User: The surface this nanobody covers is a mostly helical patch of a macro domain-containing protein from Clupeocephala, mixing hydrophobic and charged side chains.

Target: MGEVGEEERSRLRDCYHHSLQKATDTKLRTVAFPCISTGIYGYPPEQAVHVALETVRKYLDEHHEKLDRVIFCVFLPTDKELYLKNLPLYFPSGESTHTHLNSSCFLVGE

Starting nanobody: QVQLQESGGGLVQAGDSLRLSCAASGRIDSRYVMGWFRQAPGKEREFVAASLLGTTYADSVKGRFTISRNNAKNTVYLQMNSLKPEDTAVYYCVAADYSSLYLPDEEESYDYWGQGTQVTVSS

This is the structural model for those sequences.
């Protein structure tokens, strides 16, 4: 099933947001995420990437003083392509940037 | 629903600059990826550029073309510098809600397409 409703999107958004909030509440400066997709009702990875990237971008825009960077650790080649090609749409040069740490991890933040 | 109308195409000489505009009807905000594809005569449509919070470009236009948007005017632009005869094509404005977007350089990602504007670059 390749489509999800707004309730499922909101729950995935909340997963990312809660994790980010808990990290900053405990004074962590770096957060790493795996692909959070199949553990929530088989969420399509093509759609999940945009929820992940948008949520992290909005959090960093609002809380940049509390968090230095977020790392996405992706293993499947198709997930790597999704992140590689979509990251520039969410993290332009300047205030927030992205880099490849290695073949499996993408770093965003300053 | 979003309707897209391109303008600014025309005939120019190699090395010239041209700016395309795309007016959108309906709301376009930070949840819409806006972009441009082009199709040269006898060729497949190909990706040119896309914009959301940041931008991405096809390798063939990097450094020469710049996509930008003005959300207050519901308009996206493509500034094309150092034009070459190879840039001759019909240019299409495209849009997608981010929930429809899989890869920004694939035409199947985009739900909304303009009618196209012709750009012709003579040598």
């Amino acid at each position: 099933m390749g489509e999800v409703g707004e309730e499922e999107r909101s729950r995935l958004r909340d997963c990312y947001h809660h994790s980010l909030q808990k990290a900053t509440d405990t004074k962590l400066r770096t957060v790493a995420f795996p692909c959070i997709s199949t553990g929530i009702y088989g969420y399509p990875p093509e759609q999940a990437v945009h929820v992940a990237l948008e949520t992290v971008r909005k959090y960093l825009d609002e809380h940049h003083e509390k968090l230095d960077r977020v790392i996405f650790c992706v293993f499947l080649p198709t997930d790597k392509e999704l992140y590689l090609k979509n990251l520039p749409l969410y993290f332009p040069s300047g205030e927030s940037t992205h880099t490849h740490l290695n073949s499996s991890c993408f770093l965003v933040g300053e | 629903q979003v309707q897209l109308q391109e303008s600014g195409g025309g005939l120019v000489q190699a090395g010239d600059s041209l700016r395309l505009s795309c007016a959108a009807s309906g709301r376009i905000d930070s949840r819409y990826v806006m972009g441009w594809f082009r199709q040269a005569p006898g060729k497949e449509r190909e990706f040119v550029a896309a914009s959301l919070l940041g931008t991405t470009y096809a390798d063939s236009v990097k450094g020469r073309f710049t996509i930008s948007r003005n959300n207050a005017k519901n308009t996206v632009y493509l500034q094309m510098n150092s034009l070459k005869p190879e840039d001759t094509a019909v240019y299409y404005c495209v849009a997608a809600d981010y929930s429809s977007l899989y890869l920004p350089d694939e035409e199947e990602s985009y739900d909304y397409w303009g009618q196209g504007t012709q750009v012709t670059v003579s040598s």

Expert: All structures and binding effects here are computed, not measured. Numbering is sequential along each chain, not an antibody scheme. Mutations are always in the binder, and each candidate is built on and compared with the incumbent, the best design so far.

User: Thr55Asn, Tyr98His and Leu101Met together would impair recognition. True?

Expert: True, predicted recognition is greatly impaired. Originally, Thr55 makes a backbone hydrogen bond with target Pro88, Tyr98 bonds to target Glu54, and both Tyr98 and Leu101 lean on target His50. The candidate cannot be placed reliably, so the cause is unclear.

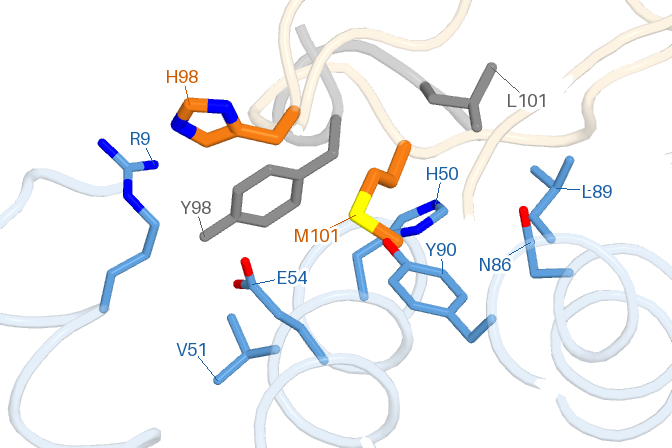
Tyr98His and Leu101Met overlaid on the earlier pose near target His50 and Glu54, with old side chains gray, new ones orange and target residues blue. These views use one predicted model apiece and draw its polar contacts as dashes; a bond that most other predictions lack is treated as absent in the text.

User: Do Ser30Asp and Gly54Ala weaken or strengthen the grip?

Expert: They strengthen the predicted grip, and both carry forward. In CDR1, Ser30 has no stable partner, whereas Asp30 forms a salt bridge with target Lys58, despite the like charge of target Glu54 nearby. In CDR2, Ala54 keeps glycine's backbone bond to target Leu89 and adds packing against target Tyr90, Phe91 and Pro92. Either gain could be responsible.

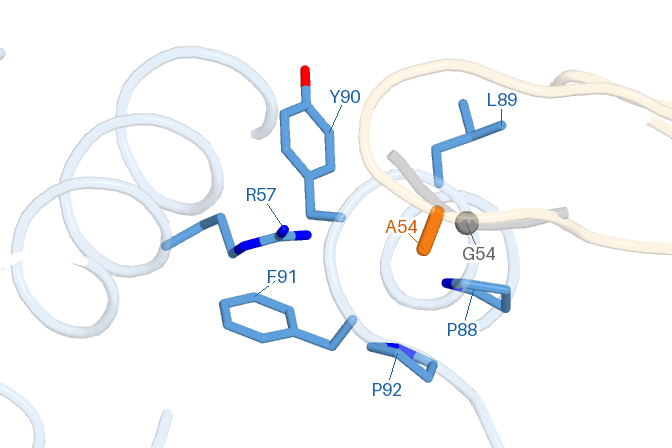
Gly54Ala beside target Leu89, Tyr90, Phe91 and Pro92.

User: Does a candidate with Tyr98His and Leu101Met bind less well than the incumbent?

Expert: No, it is predicted to bind better and becomes the incumbent. In CDR3, His98 gives up packing against target His50 but still bonds to target Glu54. Where Leu101 only grazes the surface, Met101 rests on target His50 and gains a backbone hydrogen bond there. This casts suspicion on Thr55Asn in the first candidate, although the background differs.

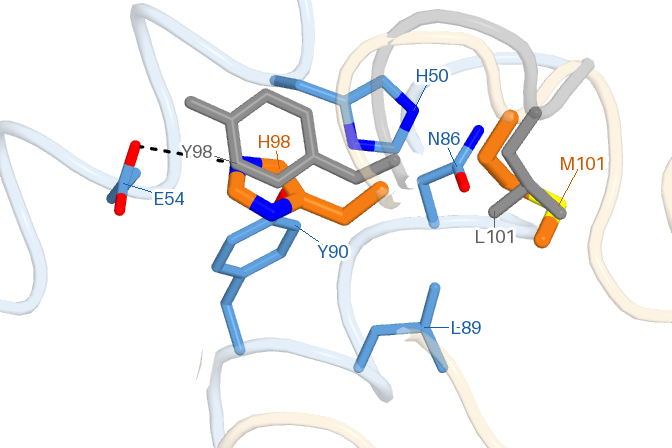
Tyr98His and Leu101Met near target His50 and Glu54.

User: Give me a call on His98Tyr with Asp105Glu: keep, cut or indifferent?

Expert: Cut; predicted binding worsens. Tyr98 retains the bond to target Glu54 and adds packing, while Glu105 preserves the salt bridge to target Lys85. These contacts do not explain the decline.

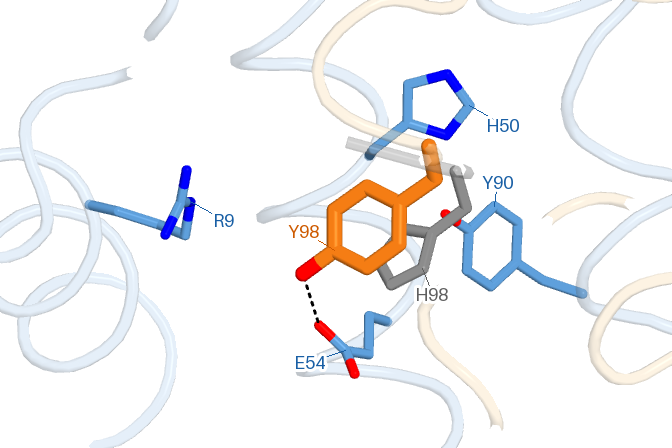
His98Tyr near target His50 and Glu54.

User: Would adopting Ala50Phe and Asp105Ser improve our hit?

Expert: No, a large setback is expected, with no dependable pose. Ala50 just brushes target Leu89, so phenylalanine may not fit, and serine lacks the charge that pairs Asp105 with target Lys85.

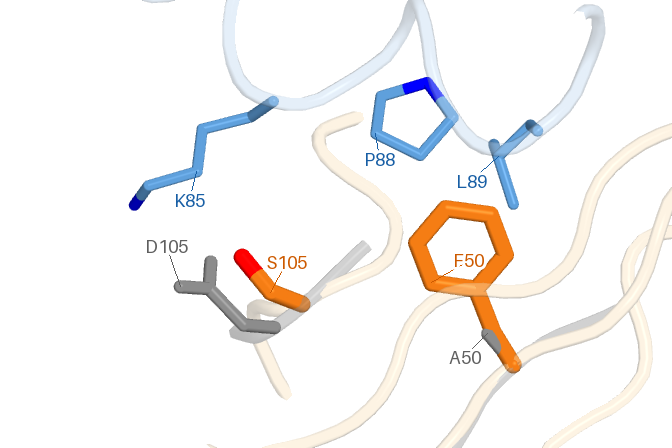
Ala50Phe and Asp105Ser overlaid on the earlier pose near target Lys85 and Leu89.

User: Are Leu53Tyr, Tyr102Thr and Pro104Ile an improvement or a regression?

Expert: A large predicted regression. Tyr53 reaches target Glu54 and Lys58 but loses the backbone bond to target Arg57, and binder Thr55 loses its bond to target Pro88. Thr102 touches target Glu46 instead of Leu82, while Ile104 keeps proline's partners. Disturbed CDR2 backbone bonding may outweigh the added contacts.

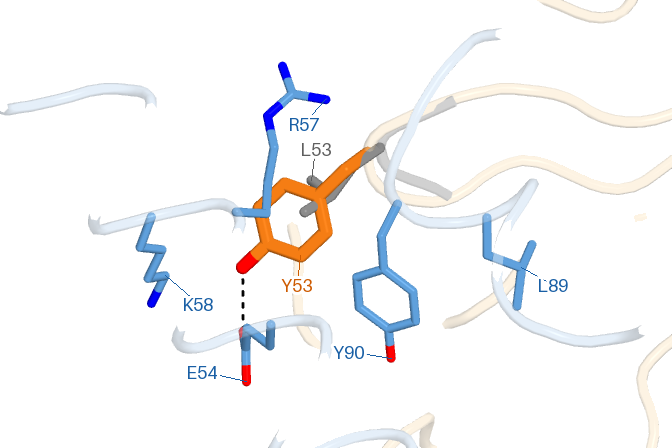
Leu53Tyr among target Glu54, Arg57, Lys58 and Tyr90.

User: Ala54Gly with Leu103Phe would impair recognition. True?

Expert: True, modelled recognition suffers. Removing the methyl group forfeits packing against target Tyr90, Phe91 and Pro92, and binder Leu53 loses its bond to target Arg57. Phe103 meets target Glu81, Leu82 and Lys85 as leucine does, making glycine the likelier cause.

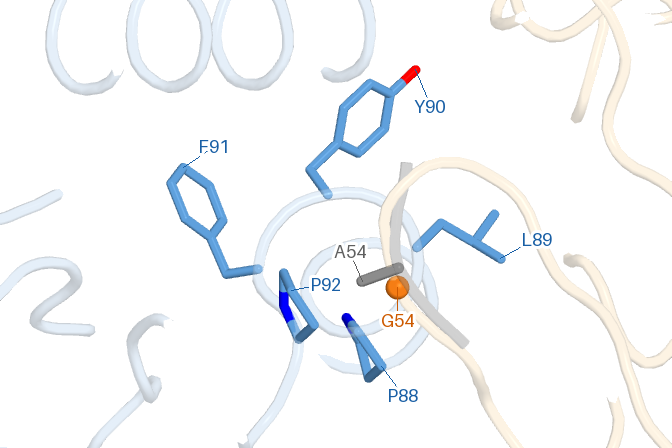
Ala54Gly beside target Tyr90, Phe91 and Pro92.

User: Do Ala54Gly, Thr56Tyr and His98Tyr loosen or tighten the grip?

Expert: They are predicted to loosen it. Alanine's packing disappears again, along with the bond to target Arg57 and the salt bridge to target Lys58. Binder position 56 shifts from target Pro88 to Lys85, and Tyr98 adds packing against target Glu54, apparently without compensating.

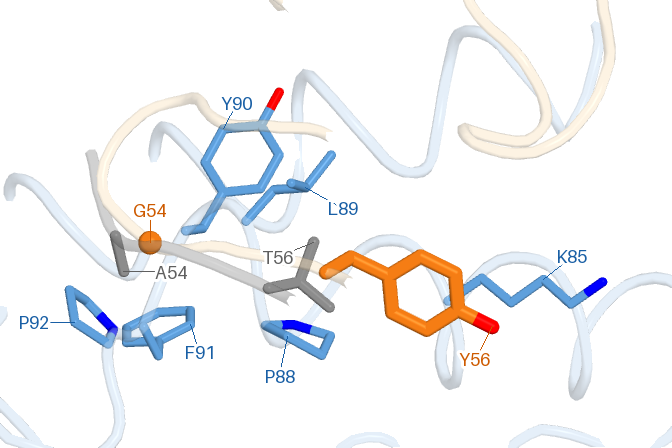
Ala54Gly and Thr56Tyr near target Lys85, Pro88 and Tyr90.

User: Does combining Ala54Gly, His98Tyr and Leu103Phe give poorer binding than the incumbent?

Expert: Yes, far poorer in the prediction. Alanine's packing and the bond to target Arg57 go, while Phe103 keeps leucine's partners. Only His98Tyr separates this from the milder decline with Ala54Gly and Leu103Phe, suggesting that tyrosine costs something despite its extra packing against target His50 and Glu54.

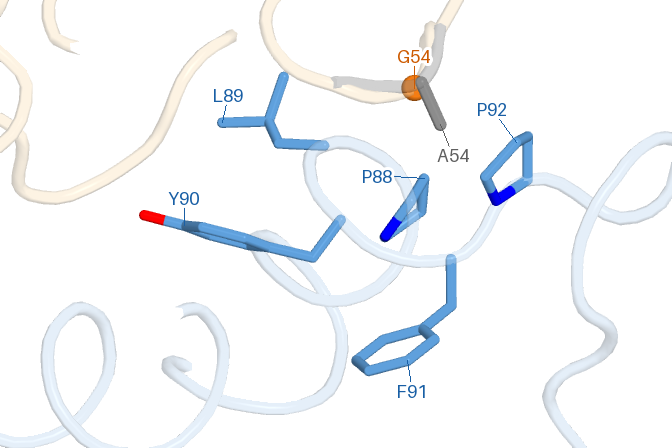
Ala54Gly near target Leu89, Tyr90 and Pro92.

User: Asp30Ser, Thr56Asn and Pro104Leu: keep, cut or indifferent?

Expert: Cut; computed binding falls sharply, and the pose is uncertain. Serine cannot make Asp30's salt bridge to target Lys58. The other mutations may disturb the fit of Thr56 against target Pro88 and of rigid Pro104 against target Lys85 and Leu89.

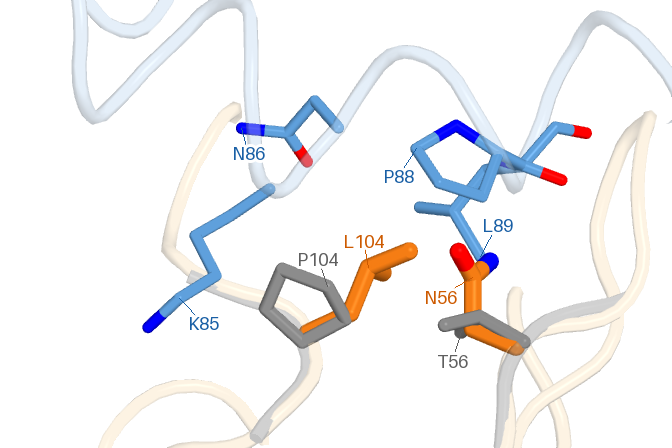
Pro104Leu and Thr56Asn overlaid on the earlier pose near target Lys85, Pro88 and Leu89.

User: Would switching to Ala50Ser and Ala54Asp improve on the incumbent?

Expert: No, it is a major predicted setback, without a trustworthy placement. Both alanines lie by target Leu89, and Ala54 also nestles against target Tyr90, Phe91 and Pro92. Polar groups, especially a charge, plausibly suit these nonpolar surroundings poorly.

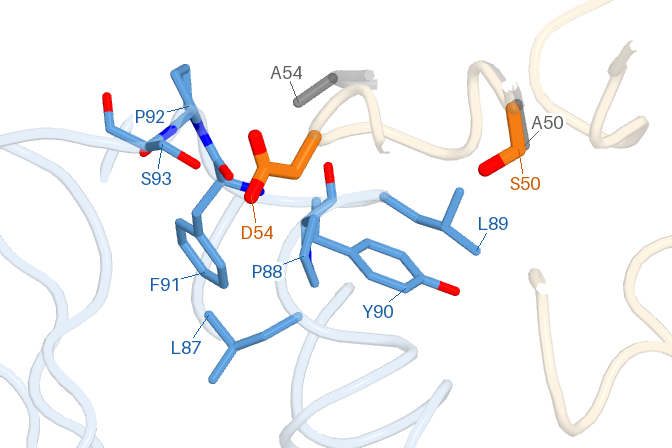
Ala54Asp and Ala50Ser overlaid on the earlier pose near target Leu89 and Phe91.

User: Is Val33Ala with Pro104Trp an improvement or a regression?

Expert: A steep predicted regression, with no convincing pose. Val33 and Pro104 both press against target Leu89, and Pro104 also meets target Lys85. Alanine may leave a gap, while bulky tryptophan may crowd the site or reshape CDR3.

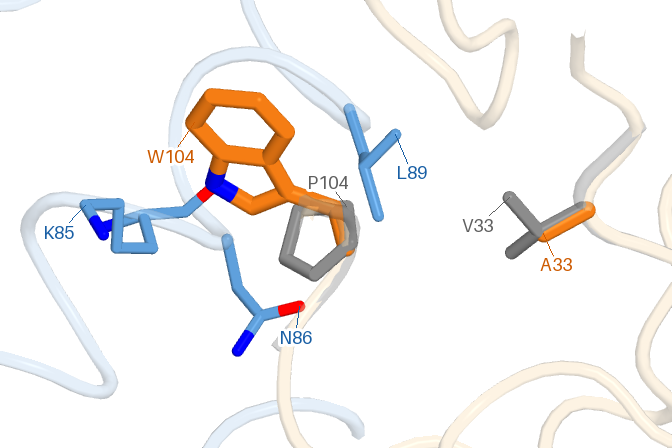
Pro104Trp and Val33Ala overlaid on the earlier pose near target Lys85, Asn86 and Leu89.

User: Leu52Glu with Thr55Ser would impair recognition. True?

Expert: True, computed recognition is severely impaired, leaving no reliable pose. Leu52 covers target Leu89 and Tyr90, where burying glutamate would probably be costly. Serine could in principle keep Thr55's backbone bond to target Pro88, but its separate effect is unknown.

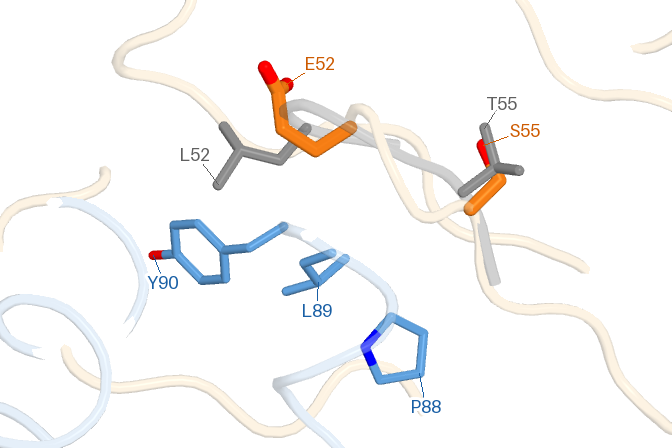
Leu52Glu and Thr55Ser overlaid on the earlier pose near target Pro88, Leu89 and Tyr90.

User: Do Tyr57Val, Ala96Gly and Leu103Phe weaken or strengthen the grip?

Expert: They strengthen the predicted grip, and all three join the incumbent. Binder positions 57 and 96 make no lasting target contact before or after, and Phe103 retains target Glu81, Leu82 and Lys85. Elsewhere, His98 settles against target His50 and Tyr102 packs and hydrogen-bonds with target Glu46, while binder Met101, Tyr102 and Asp105 shed other packing. CDR3 may be reseating, but no single mutation can take the credit.

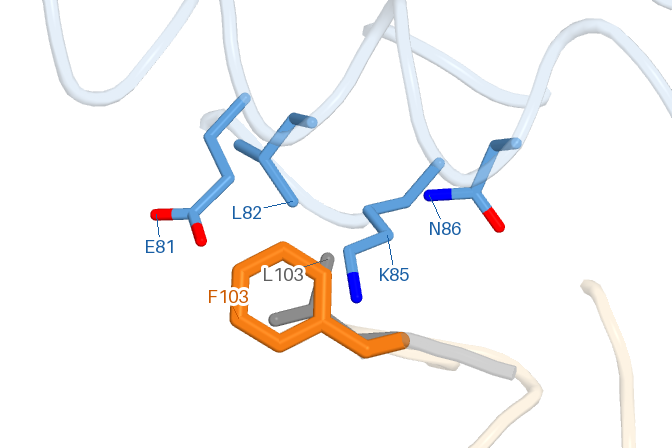
Leu103Phe beside target Glu81, Leu82, Lys85 and Asn86.

User: Does the candidate with Leu53Lys and His98Tyr bind less well than the incumbent?

Expert: Yes, it is expected to bind far less well, and no clear pose emerges. Leu53 lies against target Arg57 and Tyr90, so lysine could bring like charges together. The bulkier tyrosine may also upset His98's fit among target His50, Glu54 and Tyr90.

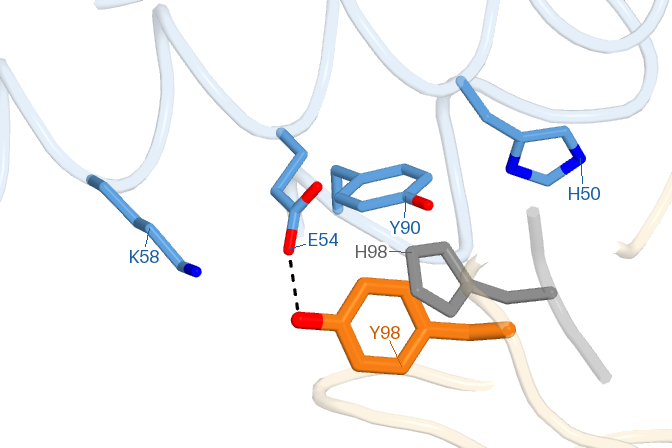
His98Tyr among target His50, Glu54 and Tyr90.

User: What is the call on His98Ser with Phe103Tyr: keep, cut or indifferent?

Expert: Indifferent; predicted binding is about the same, and the incumbent stays. Ser98 keeps the backbone bond to target His50 but loses histidine's packing and its bond to target Glu54. Tyr103 has the same partners as phenylalanine. Histidine's ring may be dispensable, unless the mutations offset each other.

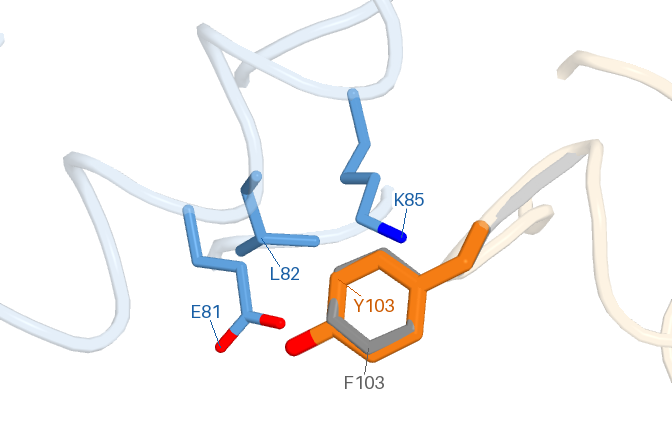
Phe103Tyr beside target Glu81, Leu82 and Lys85.

User: Would taking Val33Met and Ala50Leu improve our hit?

Expert: No, modelled binding is far worse, with no credible placement. Val33 rests on target Leu89 and Ala50 skims it, so enlarging both probably crowds that leucine.

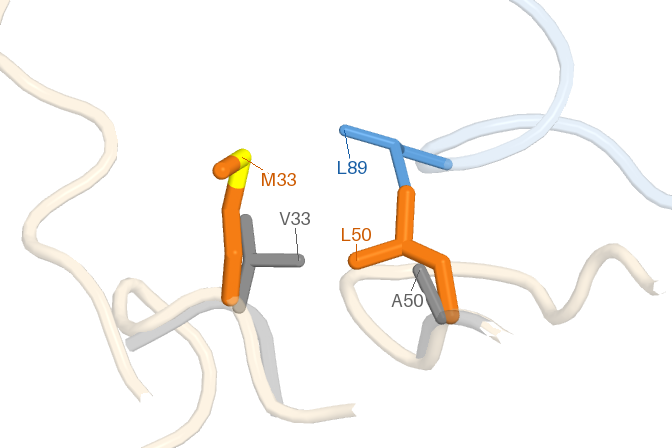
Val33Met and Ala50Leu overlaid on the earlier pose around target Leu89.

User: Is Thr55Phe with Tyr102Thr an improvement or a regression?

Expert: A large regression is predicted, and the pose is unresolved. A bulky ring could disrupt Thr55's backbone bond to target Pro88, while the shorter threonine may miss Tyr102's hydrogen bond to target Glu46.

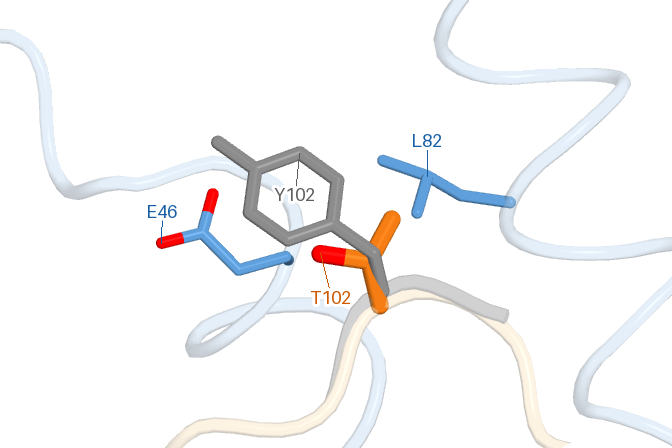
Tyr102Thr overlaid on the earlier pose near target Glu46 and Leu82.

User: Which design is best overall?

Expert: The one carrying Ser30Asp, Gly54Ala, Tyr57Val, Ala96Gly, Tyr98His, Leu101Met and Leu103Phe. It is predicted to bind far better than the start, with moderate confidence in its interface.

Final nanobody: QVQLQESGGGLVQAGDSLRLSCAASGRIDDRYVMGWFRQAPGKEREFVAASLLATTVADSVKGRFTISRNNAKNTVYLQMNSLKPEDTAVYYCVAGDHSSMYFPDEEESYDYWGQGTQVTVSS

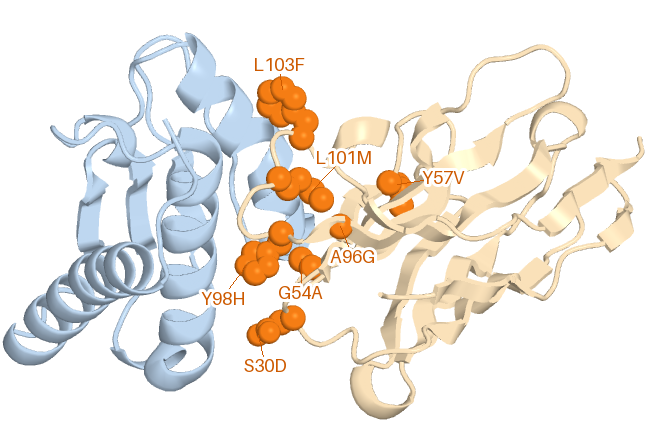
The final complex, with the target pale blue, the binder pale orange and side chains that differ from the start as orange spheres.

User: What does this target want from a binder?

Expert: The predictions favor hydrophobic cover for target Leu89 and Tyr90 from binder Val33, Leu52, Leu53 and Pro104, secured by backbone bonds from binder positions 53 to 55. Alanine suits binder position 54, with threonine beside it at 55.

Around that core, they favor acidic binder residues at 30 and 105 facing target Lys58 and Lys85, a large hydrophobic or aromatic residue at 103, and Tyr102 reaching target Glu46 and Asn86. Near target His50, they favor binder Met101 with something smaller than tyrosine at 98.

They disfavor charge at binder positions 52 to 54, added bulk at 50, and replacing Val33, Thr55 or Pro104. Because the mutations come in groups, these individual preferences remain inferences.